Mutating a nanobody against a Bacteroidales nucleotidyltransferase domain-containing protein

An arginine, set on a helix among aromatic side chains, marks the site studied here on the target, a nucleotidyltransferase domain-containing protein from Bacteroidales. The binder is a nanobody (VHH). No experiment stands behind these structures or binding outcomes; all are predictions.

Target sequence: MVDRRNVIIKEISRLAGQMFSTGTGTVYLYGSQARGDSSPHSDWDILIVTDDSIATDDDFRYFAFPFAEIGWRYGEQITPLHYTKSQWDAEKDTAFYSNVLADAIKL

Starting binder sequence: EVQLLESGGGEVQPGGSLRLSCAASGFTFSDYYMSWYRQAPGKQREWVSTINIEGYTLYAESVKGRFTISRDNAKNTLYLQMSSLRAEDTAVYYCATEEMVDGFYDRDSRDYWGQGTLVTVKP

The two are predicted to dock like this:
């Protein structure tokens, strides 16, 4: 693959579009891959925020794990992080929340 | 029929180590992604680690660097090597199969889970 970054972003976006076709969730790229200052061995940091209405007992399995599988197909490490909307809003006063939003690219 | 049988749990002091095993039968073990989950009393079930059919691994941030997932396809056995154990690691640990269809977790499939093995890290 000539441009691995663009291929991986497209695959993550395709899955996000399929998974949340009714608008029940949003996927963000953040961290060094979003900023463009990654090293060759940098992980891909993905944030998945889902509506509370689709919450399950196994949200990580349903909404986050499939993105890690994309990474394995392309020899990359994708590290997904999942929150419900309520959980994510509860983080709004943390440094983590602010740092993520400073870099985030909606996919 | 699918069967998953966990073993290796017990009591341990903080900083200690345990190795969990999950004996699998009733399916072609080498064709399945395998995971460990845990559930502490009064809390929601939490994903711990996954290993795919090619041996790639993923870990929850809370256990990264302390736990190692592995599999032995010749023995149909999944493992979790736990080290540097902490009180917050106290939980019942479950192994489970993961079914993926075209990059999606199949919501219509029945999940197969073991009965669990208790790990208690003393205060």
């Amino acid at each position: 693959m000539v441009d691995r970054r663009n291929v991986i972003i497209k695959e993550i976006s395709r899955l996000a579009g399929q998974m949340f076709s009714t608008g029940t969730g949003t996927v963000y790229l953040y961290g060094s891959q979003a900023r463009g200052d990654s090293s060759p061995h940098s992980d891909w940091d993905i944030l998945i925020v889902t509506d509370d209405s689709i919450a399950t007992d196994d949200d990580f399995r349903y909404f986050a794990f499939p993105f890690a599988e994309i990474g394995w197909r392309y020899g990359e490490q994708i590290t997904p992080l999942h929150y419900t909307k309520s959980q994510w809003d509860a983080e709004k006063d943390t440094a983590f929340y602010s740092n993520v939003l400073a870099d985030a690219i909606k996919l | 029929e699918v069967q998953l049988l966990e073993s290796g749990g017990g009591e341990v002091q903080p900083g200690g180590s345990l190795r969990l095993s999950c004996a699998a039968s009733g399916f072609t073990f080498s064709d399945y992604y395998m995971s460990w989950y845990r559930q502490a009393p009064g809390k929601q079930r939490e994903w711990v680690s996954t290993i795919n059919i090619e041996g790639y691994t993923l870990y929850a941030e809370s256990v990264k660097g302390r736990f190692t997932i592995s599999r032995d396809n010749a023995k149909n056995t999944l493992y979790l090597q736990m080290s540097s154990l902490r009180a917050e690691d106290t939980a019942v640990y479950y192994c489970a199969t993961e079914e993926m269809v075209d990059g999606f977790y199949d919501r219509d499939s029945r999940d197969y889970w073991g009965q669990g093995t208790l790990v208690t890290v003393k205060p």

Numbering runs sequentially along each chain and follows no antibody scheme. The arginine is target R61, with F60, Y62, F65 and the acidic D58 nearby, and E69 and W72 farther along. In the starting model, the binder's CDR3 loop and framework surround R61, CDR1 lies over F65 and E69, and CDR2 reaches W72. This design is the first running best.

Candidate 1. E98->R reverses the charge of a CDR3 glutamate that forms a salt bridge with target R61. The predicted effect on binding is detrimental. The variant has no reliable placement on the target, so its contacts cannot be read. A likely reason is that an attraction to R61 becomes a repulsion between two arginines. The starting design stays.

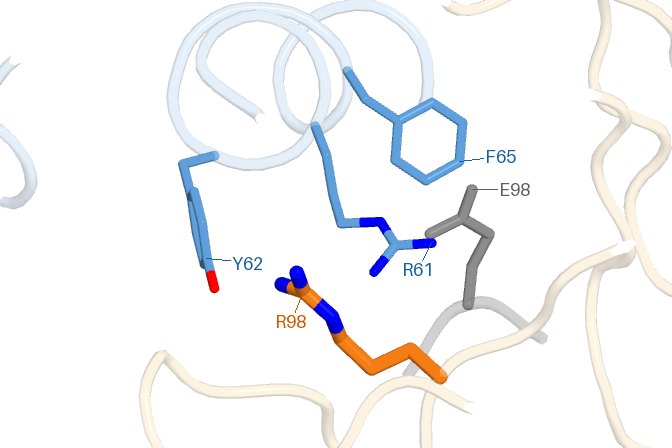
E98->R laid onto the earlier design's pose, with the old side chain gray, the new one orange, and target R61, Y62 and F65 blue. The close-ups each come from a single predicted structure, whose polar contacts are dashed; the description keeps to bonds found in a majority of the models.

Candidate 2. E98->M replaces the same glutamate, the salt-bridge partner of target R61, with a flexible, uncharged side chain. With this mutation, the predicted affinity rises. M98 lies against target R61 and F65. In the binder's framework, Y37 moves its hydrogen bond from target R61 to D58, and W113 leaves R61. Nonpolar packing here seems worth more than the salt bridge, perhaps because binder D111 already offers R61 a countercharge. E98->M is carried forward.

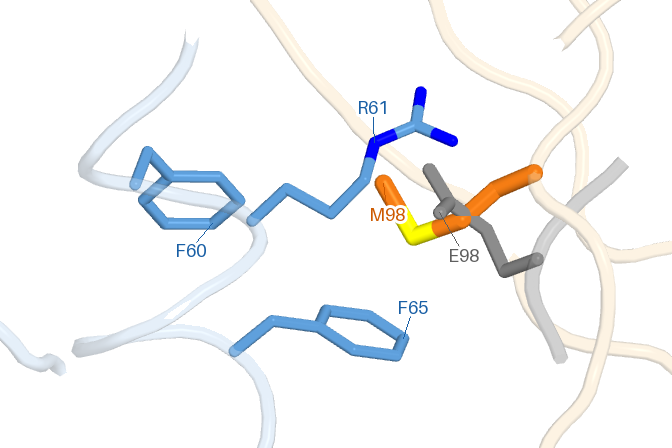
E98->M with target F60, R61 and F65.

Candidate 3. N52->W puts a large indole in place of a CDR2 asparagine that rests on target W72. It yields a binder predicted to grip the target far less firmly than the running best. No trustworthy complex emerges. Two tryptophans can stack, but there is probably too little room for that here, and the mutation is dropped.

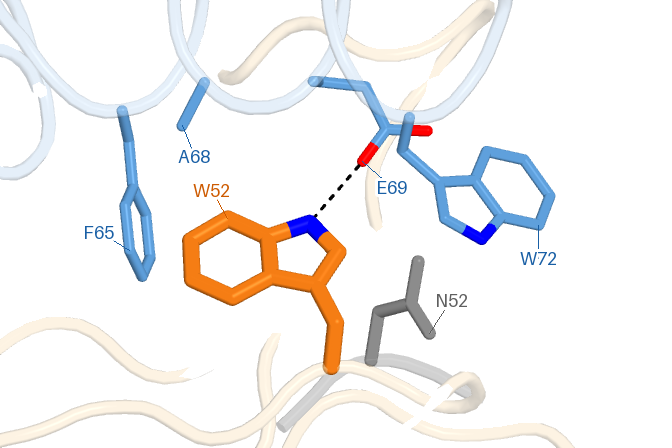
N52->W with target F65, A68, E69 and W72.

Candidate 4. Y105->W enlarges a CDR3 tyrosine that hydrogen-bonds to target R61 and presses against R61 and Y62. Applied to the running best, it is about neutral for predicted binding. W105 still meets both residues but lacks the hydrogen bond. Either that bond is worth little or the broader ring makes up for it. The running best keeps Y105.

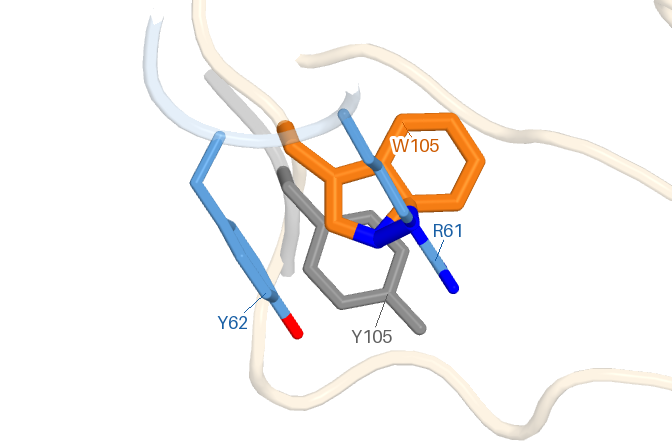
Y105->W beside target R61 and Y62.

Candidate 5. Y33->K comes with F104->A. Y33, in CDR1, covers target F65, E69 and W72 and hydrogen-bonds to E69, while F104, in CDR3, touches target L15 and Q18. In this variant, the modelled association is much weaker than in the running best, and its geometry is unresolved. Removing aromatic surface from two separate patches plausibly costs too much packing, though neither mutation can be blamed alone. Both are dropped.

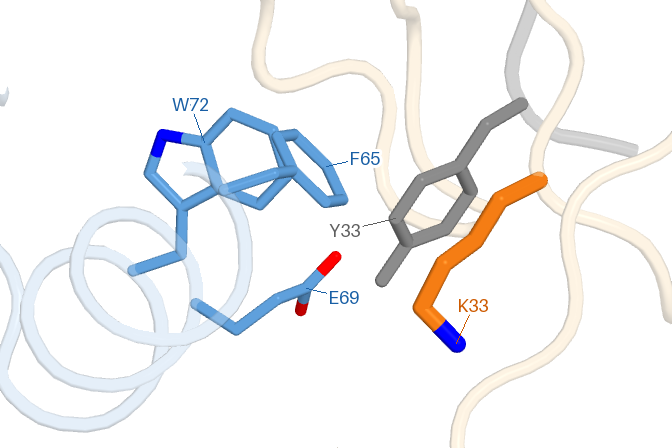
Y33->K with target F65, E69 and W72.

Candidate 6. Y33->R is paired with T97->Y, changing the tyrosine over target F65, E69 and W72 and a CDR3 threonine that only grazes target R61. Binding is expected to decrease sharply relative to the running best. The binder finds no convincing position, so there is no evidence that the arginine pairs with target E69. Charge beside the target's rings or crowding at binder position 97 could be responsible. Neither mutation is kept.

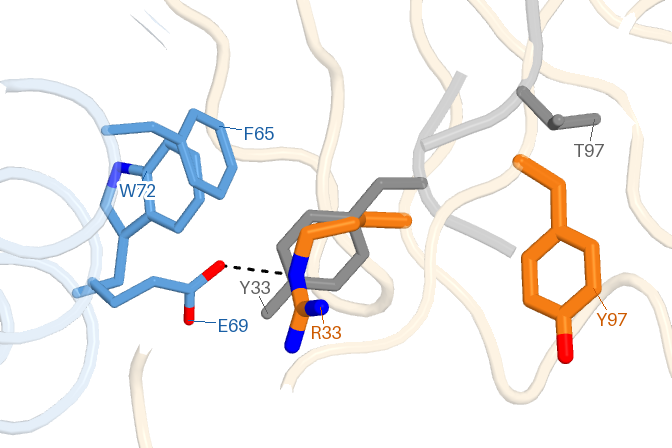
Y33->R and T97->Y with target F65, E69 and W72.

Candidate 7. T97->E and M98->K place opposite charges side by side in CDR3, where the threonine skims target R61 and the methionine lies against R61 and F65. Their computed effect on binding is severely detrimental, and no dependable contacts can be assigned. A lysine near R61 may be repelled, as suspected for arginine in candidate 1, but the glutamate's share is unknown. The pair is set aside.

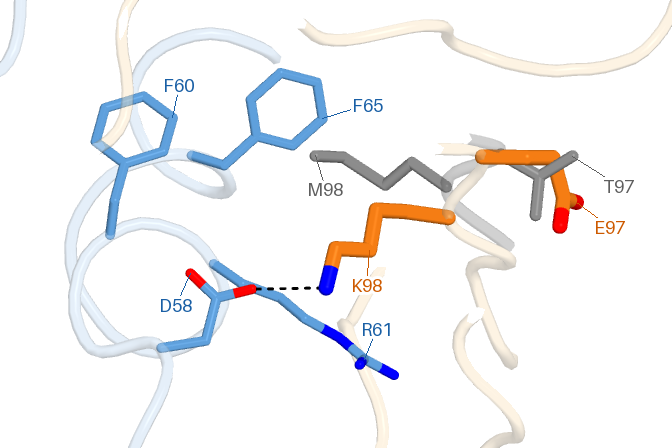
T97->E and M98->K with target D58, F60, R61 and F65.

Candidate 8. N52->S shortens the CDR2 asparagine that rests on target W72. With this mutation, the predicted affinity rises greatly. S52 still touches W72. Elsewhere, binder Y37 regains its hydrogen bond to target R61 and packs against it, and binder M98 reaches target F60. The smaller side chain may let the whole binding face settle closer, which would also fit the result with tryptophan. N52->S joins E98->M in the running best.

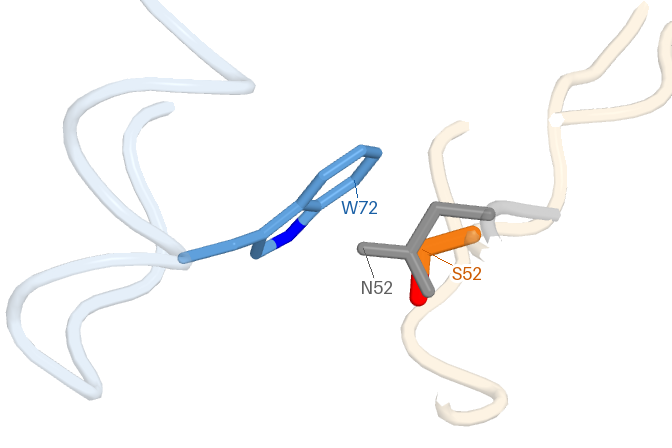
N52->S beside target W72.

Candidate 9. Y33->W and T50->N alter two binder residues that meet target F65; the tyrosine also touches and hydrogen-bonds to target E69. They yield a binder predicted to hold the target far less firmly than the running best. Its placement is too uncertain to interpret. The larger ring may crowd F65, or the polar amide in CDR2 may suit it less well than threonine does. Both mutations are dropped.

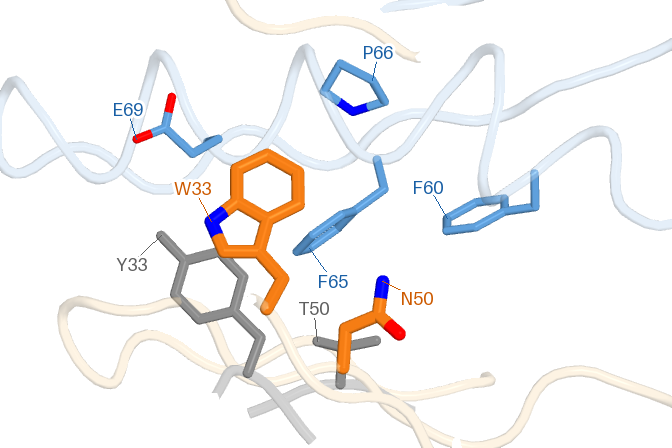
Y33->W and T50->N with target F60, F65, P66 and E69.

Candidate 10. Y33->P comes with M100->L. The tyrosine contacts target F65 and hydrogen-bonds to E69, and the CDR3 methionine spans target F65, P66 and E69. Applied to the running best, the pair favors predicted binding. P33 touches only F65, while L100 keeps the methionine's partners. Binder Y37 loses its packing with target R61, binder Y105 its hydrogen bond to R61, and binder R107 its contact with target Y62. These losses do not explain the gain. Less flexible residues may lower the cost of ordering the loops, but credit cannot be divided between them. Both are carried forward.

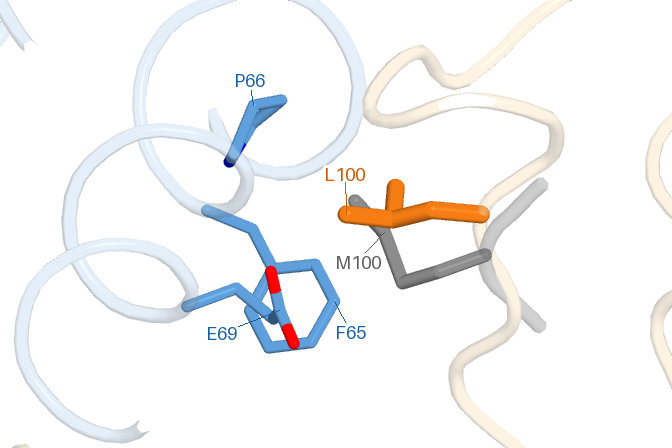
M100->L with target F65, P66 and E69.

Candidate 11. P33->M exchanges the new CDR1 proline, which sits on target F65, for a long, flexible side chain. In this variant, modelled binding is weaker than in the running best. Yet M33 reaches target F65, E69 and W72, and binder Y37 again packs against target R61. Wider contact does not help here, which suggests that proline contributes through compactness or loop shape. P33 stays.

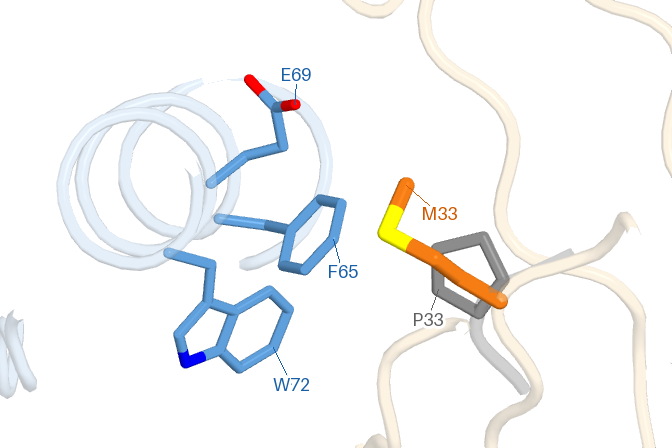
P33->M with target F65, E69 and W72.

Candidate 12. Y105->H puts a smaller, more polar ring where the CDR3 tyrosine lies against target R61 and Y62. Binding is expected to decrease relative to the running best. H105 holds only Y62. Binder Y37 also loses its hydrogen bond to R61, and binder F104 lifts away from target L15 and Q18. Tyrosine probably fits across both partners in a way that supports the neighbouring part of the loop, and it is retained.

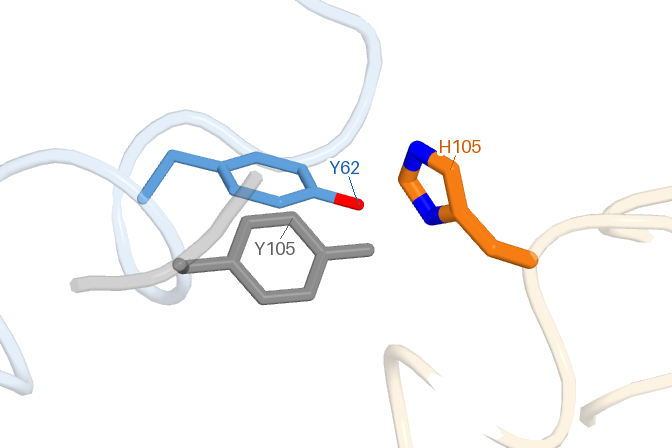
Y105->H beside target Y62, with the old binder laid onto the new pose.

Candidate 13. Y56->W enlarges a CDR2 ring that leans on target W72. The predicted effect on binding is roughly neutral. W56 keeps that contact and extends to target G75, E76 and Q77. This added surface is largely polar and may offer an indole little, while either ring serves against W72. The running best is unchanged.

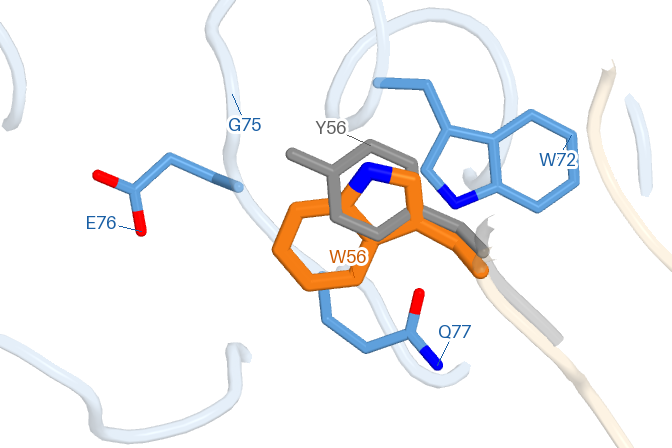
Y56->W with target W72, G75, E76 and Q77.

Candidate 14. M98->D places a short acid where the CDR3 methionine nestles among target F60, R61 and F65. With this mutation, the computed affinity falls steeply, and no credible bound arrangement is found. Although aspartate could in principle pair with R61, it probably leaves the space by the phenylalanines unfilled and carries charge into nonpolar surroundings. This agrees with methionine's earlier advantage over glutamate. M98 stays.

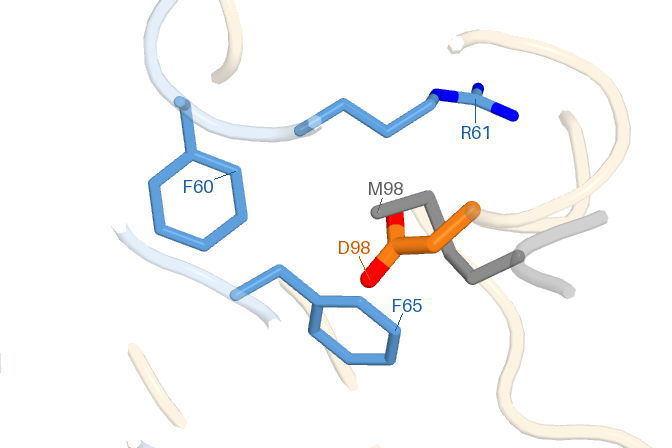
M98->D laid onto the earlier design's pose, with target F60, R61 and F65.

Candidate 15. Y105->W returns, now in a binder carrying S52, P33 and L100, whose tyrosine meets target R61 and Y62 without a hydrogen bond. It yields a binder predicted to grip less firmly than the running best. W105 only brushes those residues, binder Y37 loses its hydrogen bond to R61, and binder F104 parts from target M19. The same mutation is neutral in candidate 4, so the intervening changes seem to have made a larger ring harder to accommodate. It is not kept.

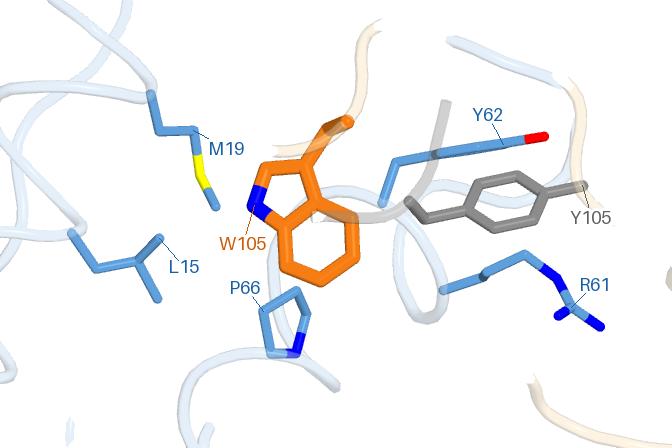
Y105->W with target L15, M19, R61, Y62 and P66.

Candidate 16. E54->T replaces a CDR2 glutamate in marginal contact with target W72 by a short, branched, neutral residue. Applied to the running best, it strongly disfavors predicted binding. T54 makes no consistent contact with the target, the binder shifts position, and its Y37 loses the hydrogen bond to target R61. The local contacts do not account for so large a loss; loop conformation or longer-range electrostatics may be involved. E54 is retained.

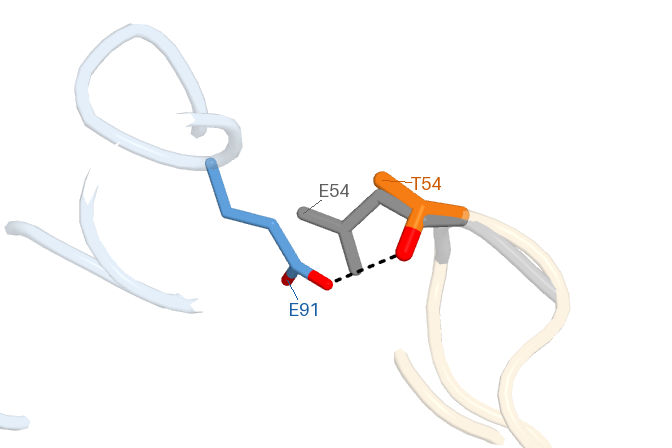
E54->T and target E91, with the old binder laid onto the new pose.

Candidate 17. Y56->N trades the CDR2 ring on target W72 for a small amide. In this variant, the modelled interaction is weaker than in the running best. N56 still touches W72, but the hydrogen bond from binder Y37 to target R61 disappears. Since tryptophan is tolerated here, a broad aromatic face appears to serve W72 better than a small polar group does. Y56 stays.

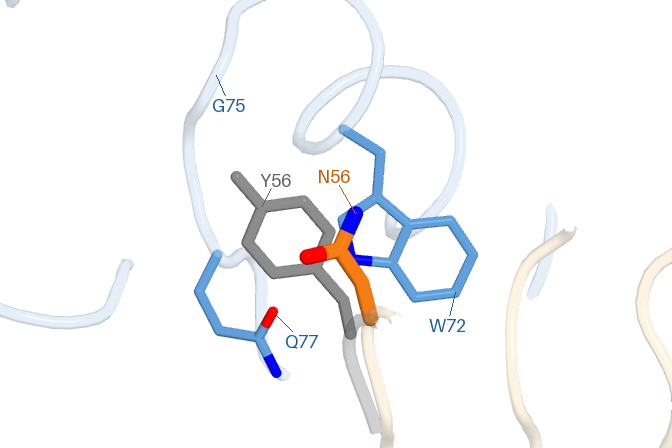
Y56->N with target W72, G75 and Q77.

Candidate 18. S52->M lengthens the CDR2 serine that abuts target W72. Binding is expected to decrease greatly relative to the running best, and the model cannot place the binder with confidence. Serine outperforms asparagine, while both methionine and tryptophan fare badly, so limited space is the simplest inference. The mutation is dropped.

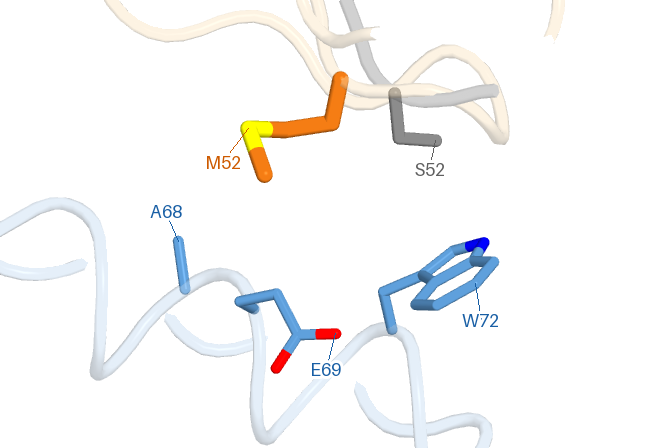
S52->M with target A68, E69 and W72.

Candidate 19. D111->V puts a branched nonpolar residue in place of the CDR3 aspartate that lies against target R61 and forms a salt bridge with it. The predicted effect on binding is strongly detrimental, with no well-defined complex to inspect. With methionine at binder position 98, removing this acid probably leaves R61 enclosed without a countercharge from the binder. D111 is retained.

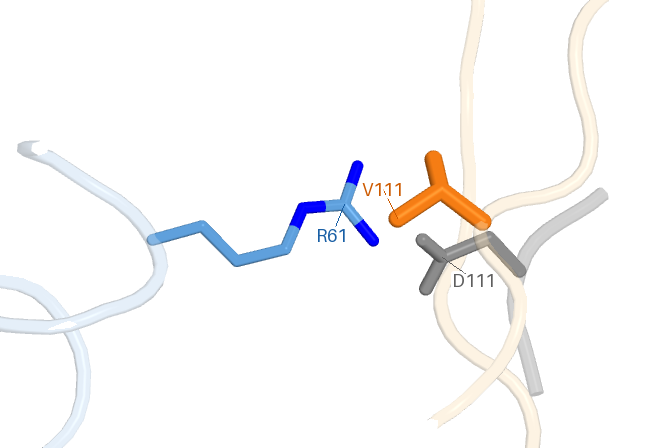
D111->V laid onto the earlier design's pose, beside target R61.

The overall best is candidate 10, which carries Y33->P, N52->S, E98->M and M100->L. It is predicted to bind far better than the starting design, and its interface is modelled with confidence.

Final binder sequence: EVQLLESGGGEVQPGGSLRLSCAASGFTFSDYPMSWYRQAPGKQREWVSTISIEGYTLYAESVKGRFTISRDNAKNTLYLQMSSLRAEDTAVYYCATMELVDGFYDRDSRDYWGQGTLVTVKP

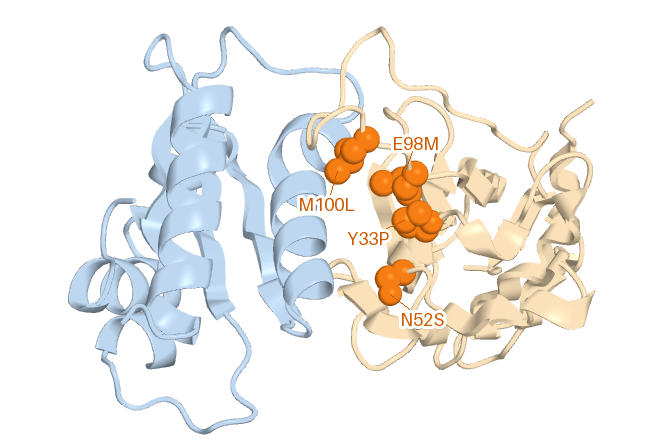
The whole final complex, with the target pale blue, the binder pale orange, and side chains that differ from the start as orange spheres.

Around target R61, the predictions favor an acid at binder position 111 and a nonpolar methionine at 98, which also reaches target F60 and F65. Binder Y37 and the backbone of T97 add hydrogen bonds to R61, and tyrosine at 105 spans R61 and Y62 more dependably than histidine or tryptophan. Over target F65, the favored combination is proline at binder position 33 with leucine at 100. Binder W47 on target F60, T50 on target F65, and F104 on target L15, Q18 and M19 extend the packing, although their separate contributions are untested.

At target W72, the predictions favor a small residue at binder position 52 and an aromatic ring at 56, with glutamate kept at 54 despite its slight contact. They disfavor bulk at 52, charge of either sign at 98, methionine in place of proline at 33, and a nonpolar replacement for the acid at 111.